# Swaps in a minibinder against terminase

Target, terminase: MGDVPGNRYLSGSAAEVYYNGLKILGCTKISIKITVNREEIQTGPDVDTKIVGLKGEGTISVTRCYSAFEDVRKAIVAGKDPRGTIVTKLEDKDAAGGQLERYQIGNVALNEFPLEYEKGATVKSEIPFGFTPTDMINLDEIKQ

Starting minibinder: DELDIEELLEADGEDEEQVEFMYQTFEYIVRRGNKKILMNLLSDMGASEELAKNFLEQVENAKSEEELRKIFKEFFRLWRKERRKRRRQ

Here is the predicted structure of the unmutated complex.
């Protein structure tokens, strides 16, 4: 980690996260991280690096449980591996300006399904997910 | 059941912002001509084959932003109707 620059953090505040076309009510935060995996290569007198992979991870912070998440959980327990699409606004804090742009994030794999019961209280949960960075599309880019 | 709350929220007429946000997403994808991305999104949404096919044909024939918006709004209404029927079964 100390010698592997290239992590990119994107986050969105409050309430414009859509999963498979459904707005996630009670969403308080979404964040994603893209990790760039590199290997060293010898290029004569110098040591350089080569990208060997990209890894996408994210978290949706919610105060409610939705049937879409329950359906995914049930499918996984039944031995399936369903994927989905998130659409949201994200701020690229590592980019100049810090502008909020719309992103479609494909091939989303939900990795945890927290189930908590607390009598008379609002439940808050974090749902980690993976995705493939090549399936992430900036929807506010004019020239693609 | 805890899932009944989600059905009530989906039936709430307060989702005009959802329709507009998703329209802008679709409009961007359509304008860019990326049919693979559009088809993947429709599949992830669980649109029936008939609904998705009709939507794609209408989008291909749309000649203005106003037409595209009407096509999308009708698609989204039908999609939510299909989804509600599946949840009740």
């Amino acid at each position: 980690m100390g010698d592997v620059p290239g992590n990119r953090y994107l986050s969105g505040s409050a309430a414009e996260v859509y999963y498979n076309g459904l707005k996630i009510l009670g969403c308080t935060k979404i964040s994603i991280k893209i990790t760039v995996n590199r290997e060293e290569i010898q290029t004569g007198p110098d040591v350089d690096t080569k990208i060997v992979g990209l890894k996408g991870e994210g978290t949706i912070s919610v105060t409610r449980c939705y049937s879409a998440f329950e359906d995914v959980r049930k499918a996984i327990v039944a031995g399936k591996d369903p994927r989905g699409t998130i659409v949201t606004k994200l701020e690229d804090k590592d980019a100049a300006g810090g502008q909020l742009e719309r992103y479609q994030i494909g091939n989303v794999a939900l990795n945890e399904f927290p189930l908590e019961y607390e009598k008379g209280a609002t439940v808050k949960s974090e749902i980690p997910f993976g995705f493939t960075p090549t399936d992430m599309i900036n929807l506010d880019e004019i020239k693609q | 059941d805890e899932l009944d709350i989600e059905e009530l929220l989906e039936a709430d007429g307060e989702d005009e912002e959802q329709v507009e946000f998703m329209y802008q997403t679709f409009e961007y994808i359509v304008r860019r001509g990326n049919k693979k991305i559009l088809m993947n999104l429709l599949s992830d949404m669980g649109a029936s084959e008939e609904l998705a096919k009709n939507f794609l044909e209408q989008v291909e024939n749309a000649k203005s932003e106003e037409e595209l918006r009407k096509i999308f709004k009708e698609f989204f209404r039908l999609w939510r109707k299909e989804r509600r029927k599946r949840r009740r079964q």

The structures and binding effects described here may be plausible, but all are computed and none is measured.

1. Q: Binder Glu6, in helix 1, touches target Tyr66 and hydrogen-bonds to Ser67. Binder Arg87, in helix 5, touches target Ser67 and forms a salt bridge with Asp71. Gain, loss or no change from E6R+R87Q? A: A predicted loss. The mutant has no reliably modelled position on the target. Reversing one charge and removing another may disrupt these polar contacts, and the starting design remains the parent.

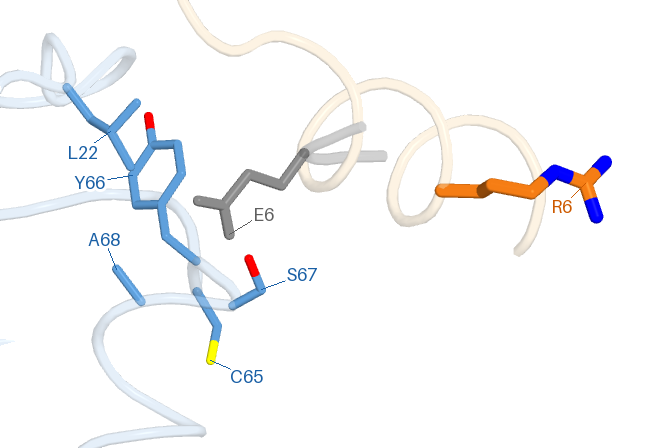
E6R overlaid on the parent's pose near target Tyr66 and Ser67, with the old side chain gray, the new one orange and target residues blue. The close-ups each come from a single predicted structure, whose polar contacts are dashed; the description keeps to bonds found in a majority of the models.

2. Q: Binder Leu41, in helix 3, rests against target Thr85. Does the L41Y mutant bind less well than the parent? A: Yes, it is predicted to bind far less well. No dependable complex emerges. Tyrosine's rigid ring is probably too bulky for the space that leucine fills.

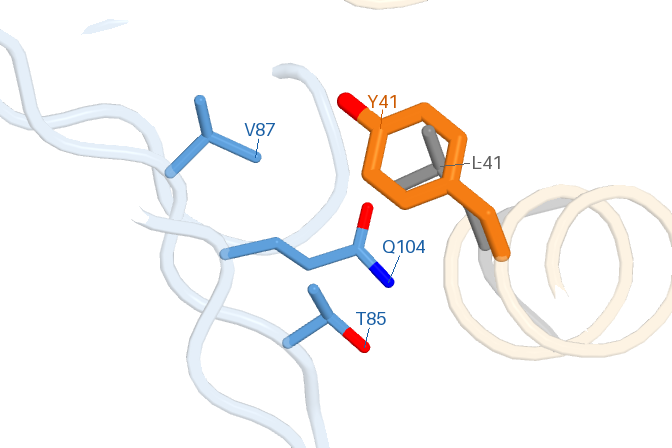
L41Y beside target Thr85, Val87 and Gln104.

3. Q: Binder Arg83, in helix 5, lies against target Leu22. True or false: R83V would cost the binder some of its binding. A: True; the prediction is weaker binding, with the binder's placement uncertain. Arginine's long hydrocarbon stem can pack against a leucine, and valine, although hydrophobic, may be too short to reach.

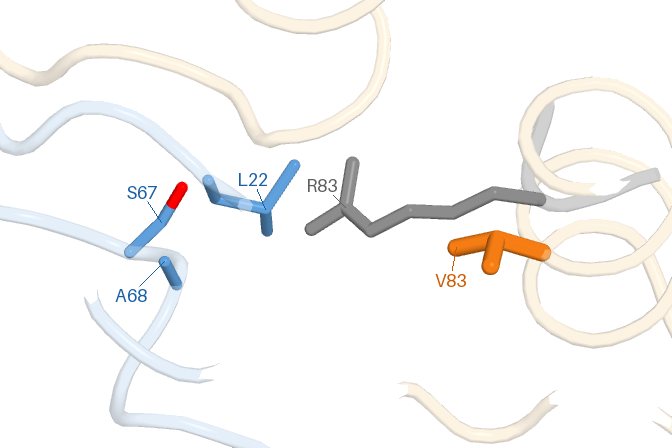
R83V with target Leu22, Ser67 and Ala68.

4. Q: Binder Leu41 touches target Thr85. Its helix 3 neighbor Asp44 meets target Gly84, hydrogen-bonds to Thr85 and bonds through its backbone to Asn20. Gain, loss or no change from L41G+D44Q? A: A large predicted loss. The new contacts cannot be modelled reliably. Glycine removes a packing side chain and tends to loosen helices, while glutamine is longer than aspartate and uncharged, so either swap could be responsible.

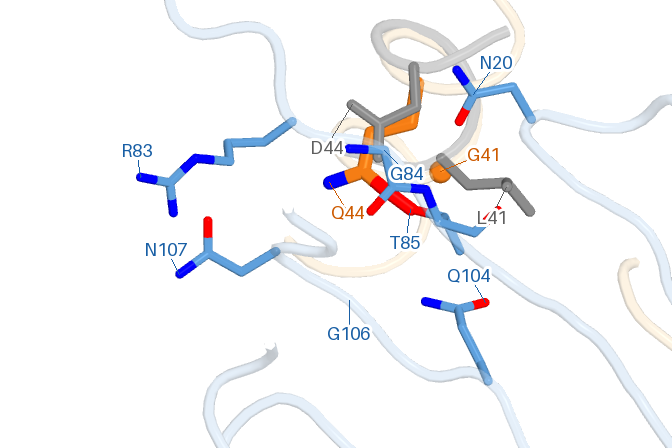
L41G+D44Q near target Asn20, Gly84 and Thr85.

5. Q: In binder helix 3, Ile37 contacts target Ile137, and Leu41 contacts target Thr85. Does I37A+L41A bind less well than the parent? A: Yes, less well in the prediction, which yields no trustworthy bound arrangement. Alanine suits a helix, so lost hydrophobic packing seems a likelier cause than a damaged fold.

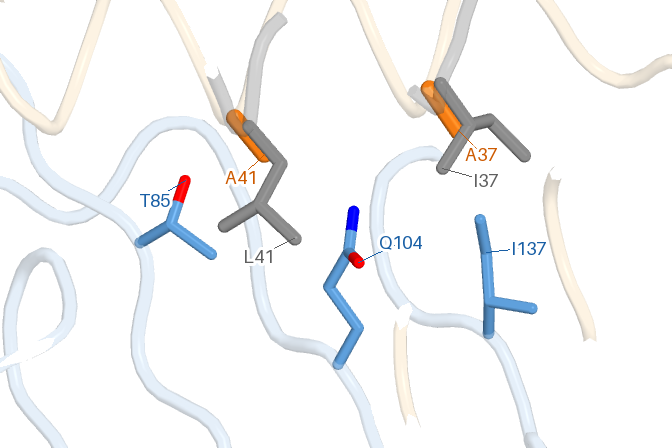
I37A+L41A facing target Thr85, Gln104 and Ile137.

6. Q: Binder Glu6 hydrogen-bonds to target Ser67, and binder Asp44 to target Thr85 and Asn20. True or false: E6N+D44E would cost some binding. A: True; binding is expected to fall, and how the mutant sits is unclear. Glutamate keeps the charge at position 44 but may overshoot its hydrogen-bond partner. The shorter, neutral Asn6 could equally be at fault.

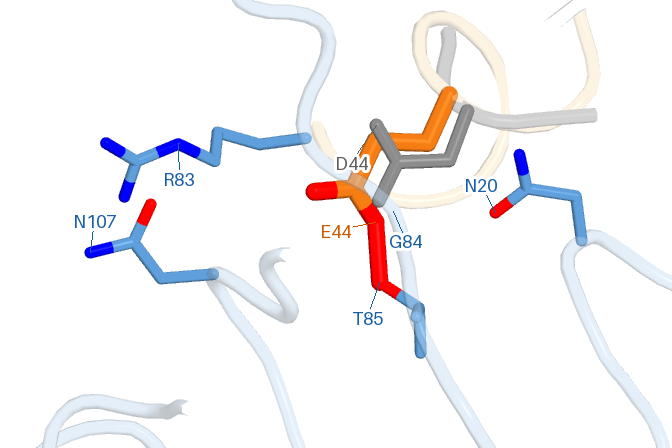
D44E beside target Asn20, Gly84 and Thr85.

7. Q: Binder Ile29, in helix 2, only grazes target Gln104 and Leu139. Gain, loss or no change from I29L? A: A predicted gain, and this mutant becomes the parent. Leu29 merely brushes target Gln104, so the contacts do not explain the result. Leucine branches farther from the backbone than isoleucine and may sit more comfortably in the helix.

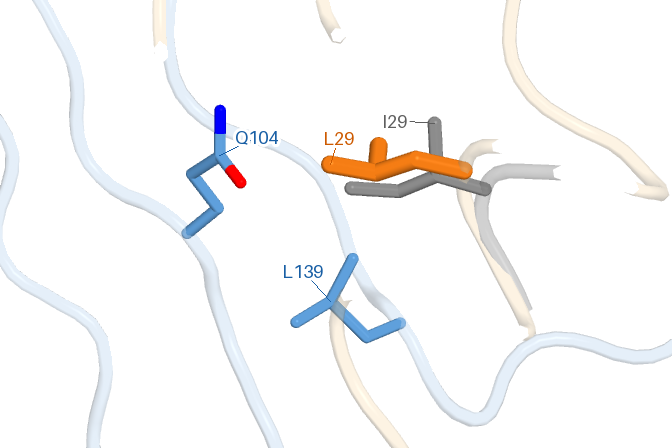
I29L with target Gln104 and Leu139.

8. Q: In the new parent, Leu9 of helix 1 touches target Leu25 and Tyr66. Does L9M bind less well? A: No, it is predicted to bind about as well, and the swap is not kept. Met9 retains the contact with target Leu25 but loses Tyr66. A flexible hydrophobic side chain of similar size appears to be an adequate substitute.

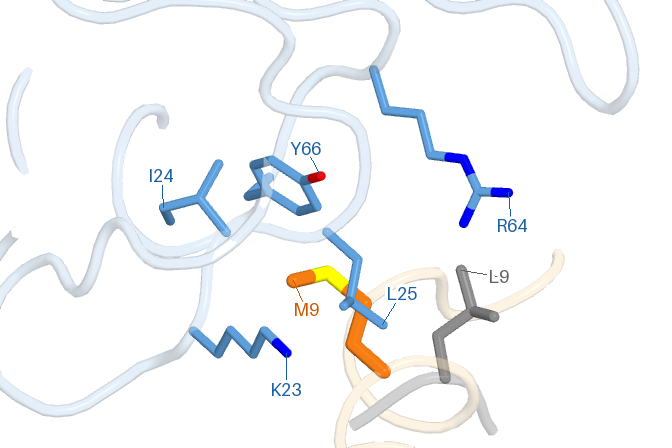
L9M near target Leu25 and Tyr66.

9. Q: In binder helix 2, Thr25 sits against target Val87 and Leu139, while Leu29 skims target Gln104. True or false: T25E+L29Y would cost some binding. A: True; the computed loss is large, and no credible complex is found. Burying a charged glutamate against hydrophobic side chains is a likely penalty, though the bulky tyrosine may contribute.

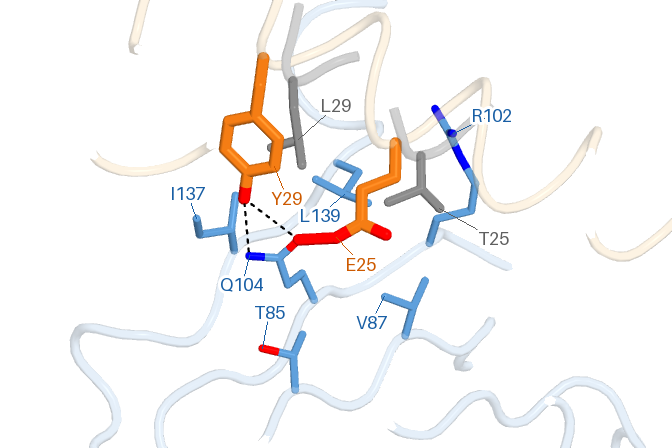
T25E+L29Y among target Val87, Gln104, Ile137 and Leu139.

10. Q: Binder Leu9 contacts target Leu25 and Tyr66. Binder Glu17, in helix 2, forms a salt bridge with target Lys23 but lies near the like charge of target Glu16. Gain, loss or no change from L9I+E17L? A: A predicted loss. Ile9 hardly reaches target Lys23, Leu17 only grazes target Tyr18, and binder Phe21 loses contact with target Glu16. Giving up the packing and the salt bridge apparently outweighs any relief from charge repulsion.

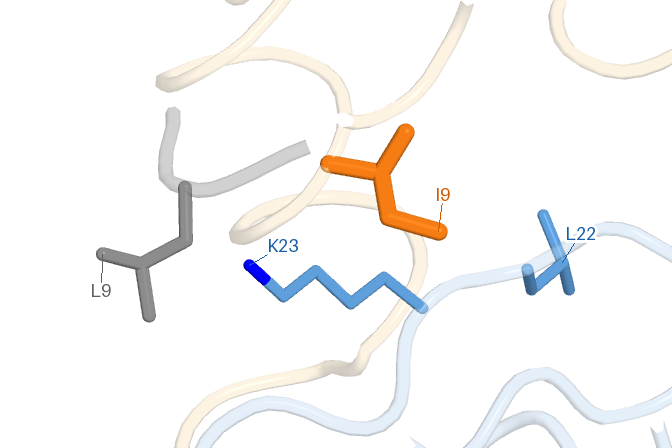
L9I near target Leu22 and Lys23, with the parent overlaid on the mutant's pose.

11. Q: Binder Met45, in helix 3, lies against a target loop at Asn20 and Gly21. Does M45R bind less well than the parent? A: Yes, predicted binding is much weaker, and the mutant cannot be placed with confidence. Methionine can fit closely over a glycine, where arginine would probably have to bury its charge without a partner.

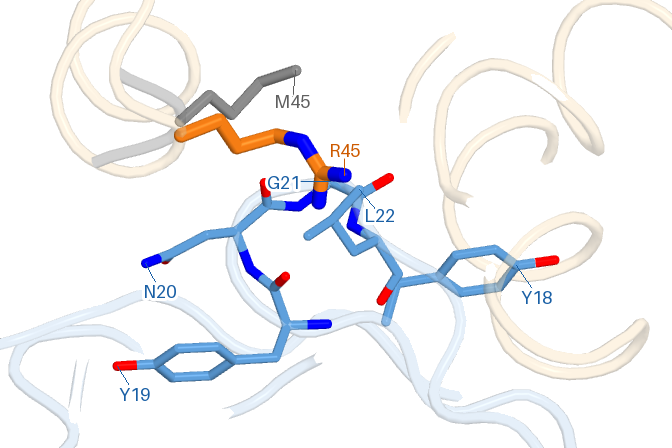
M45R overlaid on the parent's pose beside target Tyr18, Asn20 and Gly21.

12. Q: Binder Thr25 meets target Val87 and Leu139, and binder Leu29 lightly touches target Gln104. True or false: T25V+L29Y would cost some binding. A: True; modelled binding drops. Val25 keeps threonine's contacts, Tyr29 packs against target Gln104, Ile137 and Leu139, and binder Gln24 gains a hydrogen bond to target Arg102. However, binder Phe21 loses target Glu16 and binder Ile37 loses target Ile137, so the ring may displace useful packing. The loss is milder than with T25E+L29Y, suggesting that position 25 tolerates valine better than glutamate.

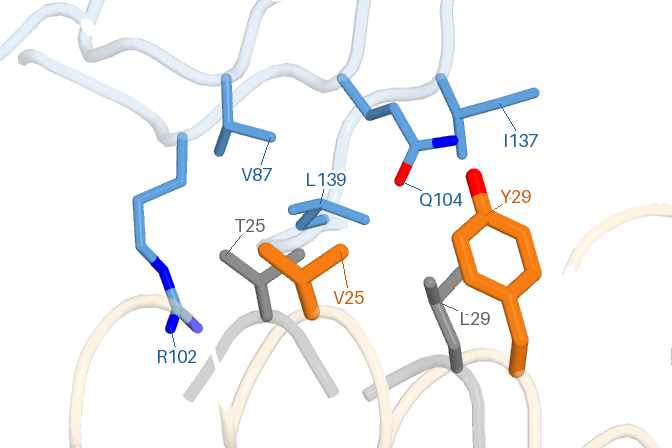
T25V+L29Y with target Val87, Arg102, Gln104, Ile137 and Leu139.

13. Q: Binder Thr25 nestles against target Val87 and Leu139. Gain, loss or no change from T25L alone? A: A large predicted loss, with no reliable bound structure. Leucine matches the hydrophobic character of these neighbors, so size or shape is the likelier problem. There may be room only for a compact side chain.

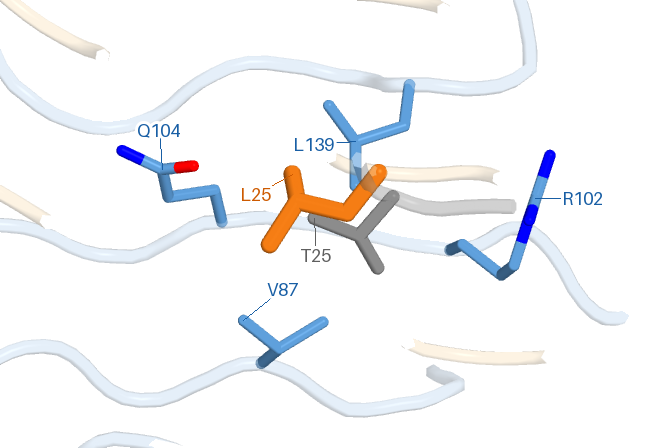
T25L beside target Val87 and Leu139.

14. Q: Binder Tyr28, in helix 2, touches target Leu139 and hydrogen-bonds to the backbone of target Asn138. Binder Leu29 brushes target Gln104. Does Y28Q+L29K bind less well than the parent? A: Yes, far less well by prediction, and its contacts are uncertain. Lysine's charge may be unwelcome near target Leu139, but its effect cannot be separated from that of replacing the tyrosine.

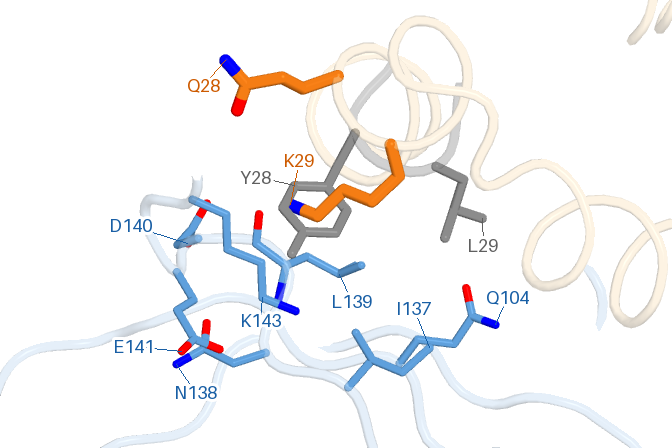
Y28Q+L29K overlaid on the parent's pose near target Gln104, Asn138 and Leu139.

15. Q: Binder Ile37, early in helix 3, leans on target Ile137. True or false: I37P would cost some binding. A: False; it gains predicted binding and becomes the parent, with I29L retained. Pro37 still touches target Ile137 and adds a backbone hydrogen bond to target Gln104, although binder Met22 loses target Gly21. Proline is often tolerated near the start of a helix, and here it may set the backbone in a favorable position.

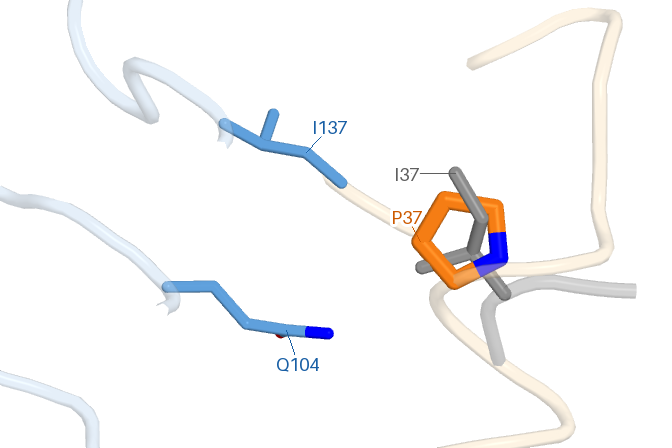
I37P with target Gln104 and Ile137.

16. Q: Binder Leu29 now packs against target Gln104 and Leu139, and binder Arg87 forms a salt bridge with target Asp71. Gain, loss or no change from L29I+R87W? A: A large computed loss. Ile29 makes only glancing contact with the same partners, and Trp87 scarcely reaches target Asp71. Looser packing fits the earlier preference for leucine at position 29, and the missing salt bridge may add to the cost.

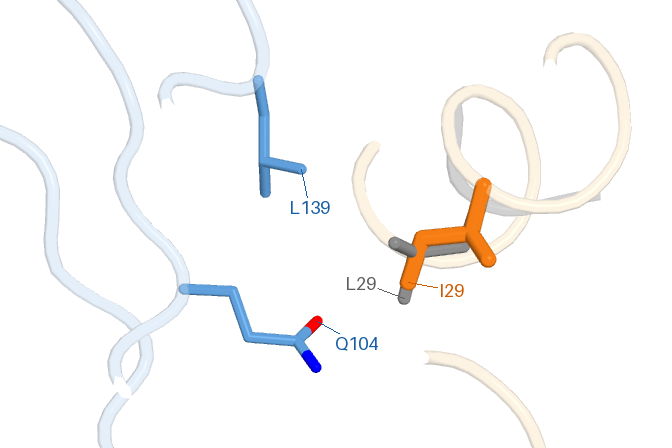
L29I beside target Gln104 and Leu139.

17. Q: Binder Tyr28 touches target Leu139 and bonds to the backbone of target Asn138, while binder Asn40, in helix 3, just grazes target Thr85. Does Y28S+N40R bind less well than the parent? A: No, it is predicted to bind better, and both swaps are kept. Ser28 touches target Leu139 and hydrogen-bonds to its backbone. Arg40 reaches target Gly106 and forms a salt bridge with Asp135, while binder Gln24 loses a backbone hydrogen bond to target Arg102. The charge pair and the relocated hydrogen bond may both help, but neither swap is tested alone.

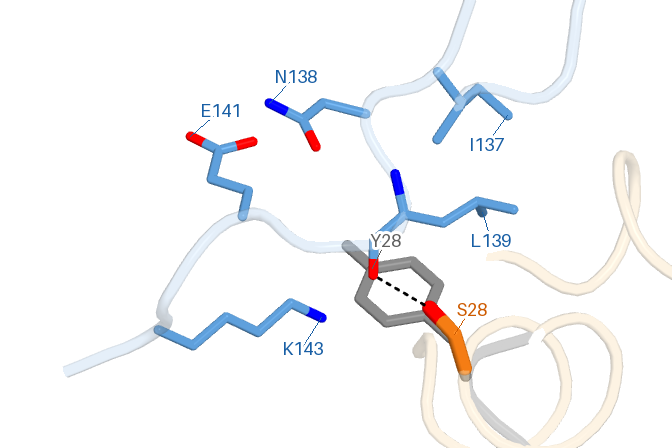
Y28S near target Asn138 and Leu139.

18. Q: Binder Thr25 still rests on target Val87 and Leu139. True or false: T25Q would cost some binding. A: True; predicted binding falls, and the parent stands. Gln25 keeps those contacts and reaches target Arg102, which gains hydrogen bonds from binder Gln24 and Ser28. Binder Leu41 also picks up target Val87. Yet binder Phe21 loses target Arg102, and Ser28 loses its bond to target Leu139. The longer side chain seems to trade useful contacts for poorer ones.

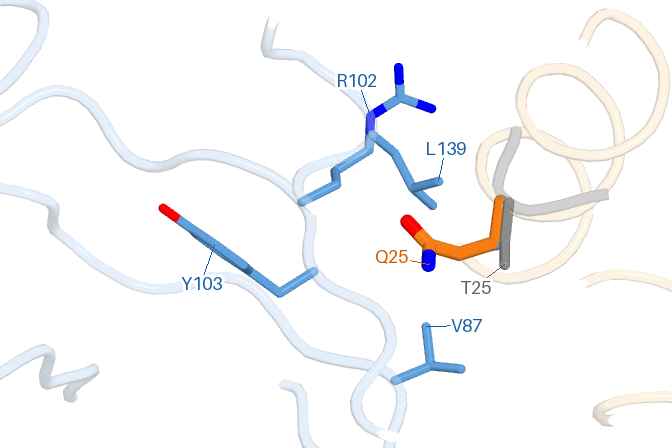
T25Q among target Val87, Arg102 and Leu139.

The best design carries Y28S+I29L+I37P+N40R and is predicted to bind far better than the start, with a confidently modelled interface.

Final sequence: DELDIEELLEADGEDEEQVEFMYQTFESLVRRGNKKPLMRLLSDMGASEELAKNFLEQVENAKSEEELRKIFKEFFRLWRKERRKRRRQ

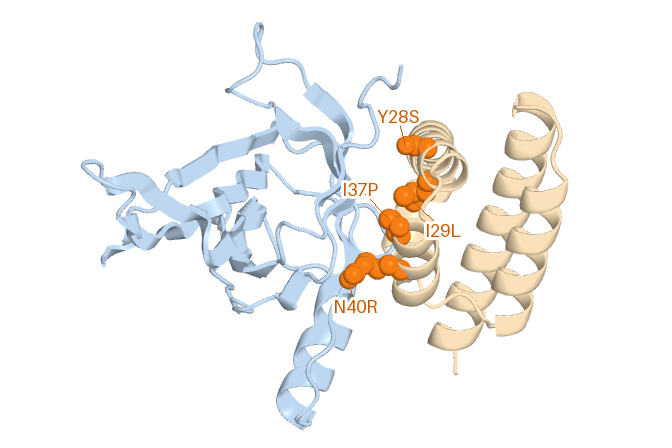
The whole final complex, with the target pale blue, the binder pale orange and side chains that differ from the start as orange spheres.

The predictions favor a binder that lays helices 2 and 3 across the target's strands and adjoining loops. In helix 2, aromatic Phe21 spans a patch that includes target Tyr18, Val87 and Arg102, while binder Gln18 and Met22 also meet target Tyr18; these binder positions are not varied. Position 25 does best with a compact threonine against target Val87 and Leu139, and position 29 with leucine against target Gln104 and Leu139. At position 28, a small serine can supply a hydrogen bond to the target's backbone.

In helix 3, the favored binder residues are Pro37 against target Ile137, a medium-sized hydrophobic Leu41 on target Thr85, and uncharged Met45 over target Asn20 and Gly21. Binder Arg40 pairs with target Asp135, and the short, acidic Asp44 hydrogen-bonds to target Thr85, though both positions are tested only alongside other swaps. From helix 5, binder Trp79 and the long Arg83 cover target Leu22.

The predictions argue against larger side chains at binder position 25, tyrosine at 41, arginine at 45 and valine at 83. Combined swaps also caution against shrinking Leu41, lengthening Asp44, or placing a ring or a charge at position 29, where even added contacts come with weaker predicted binding.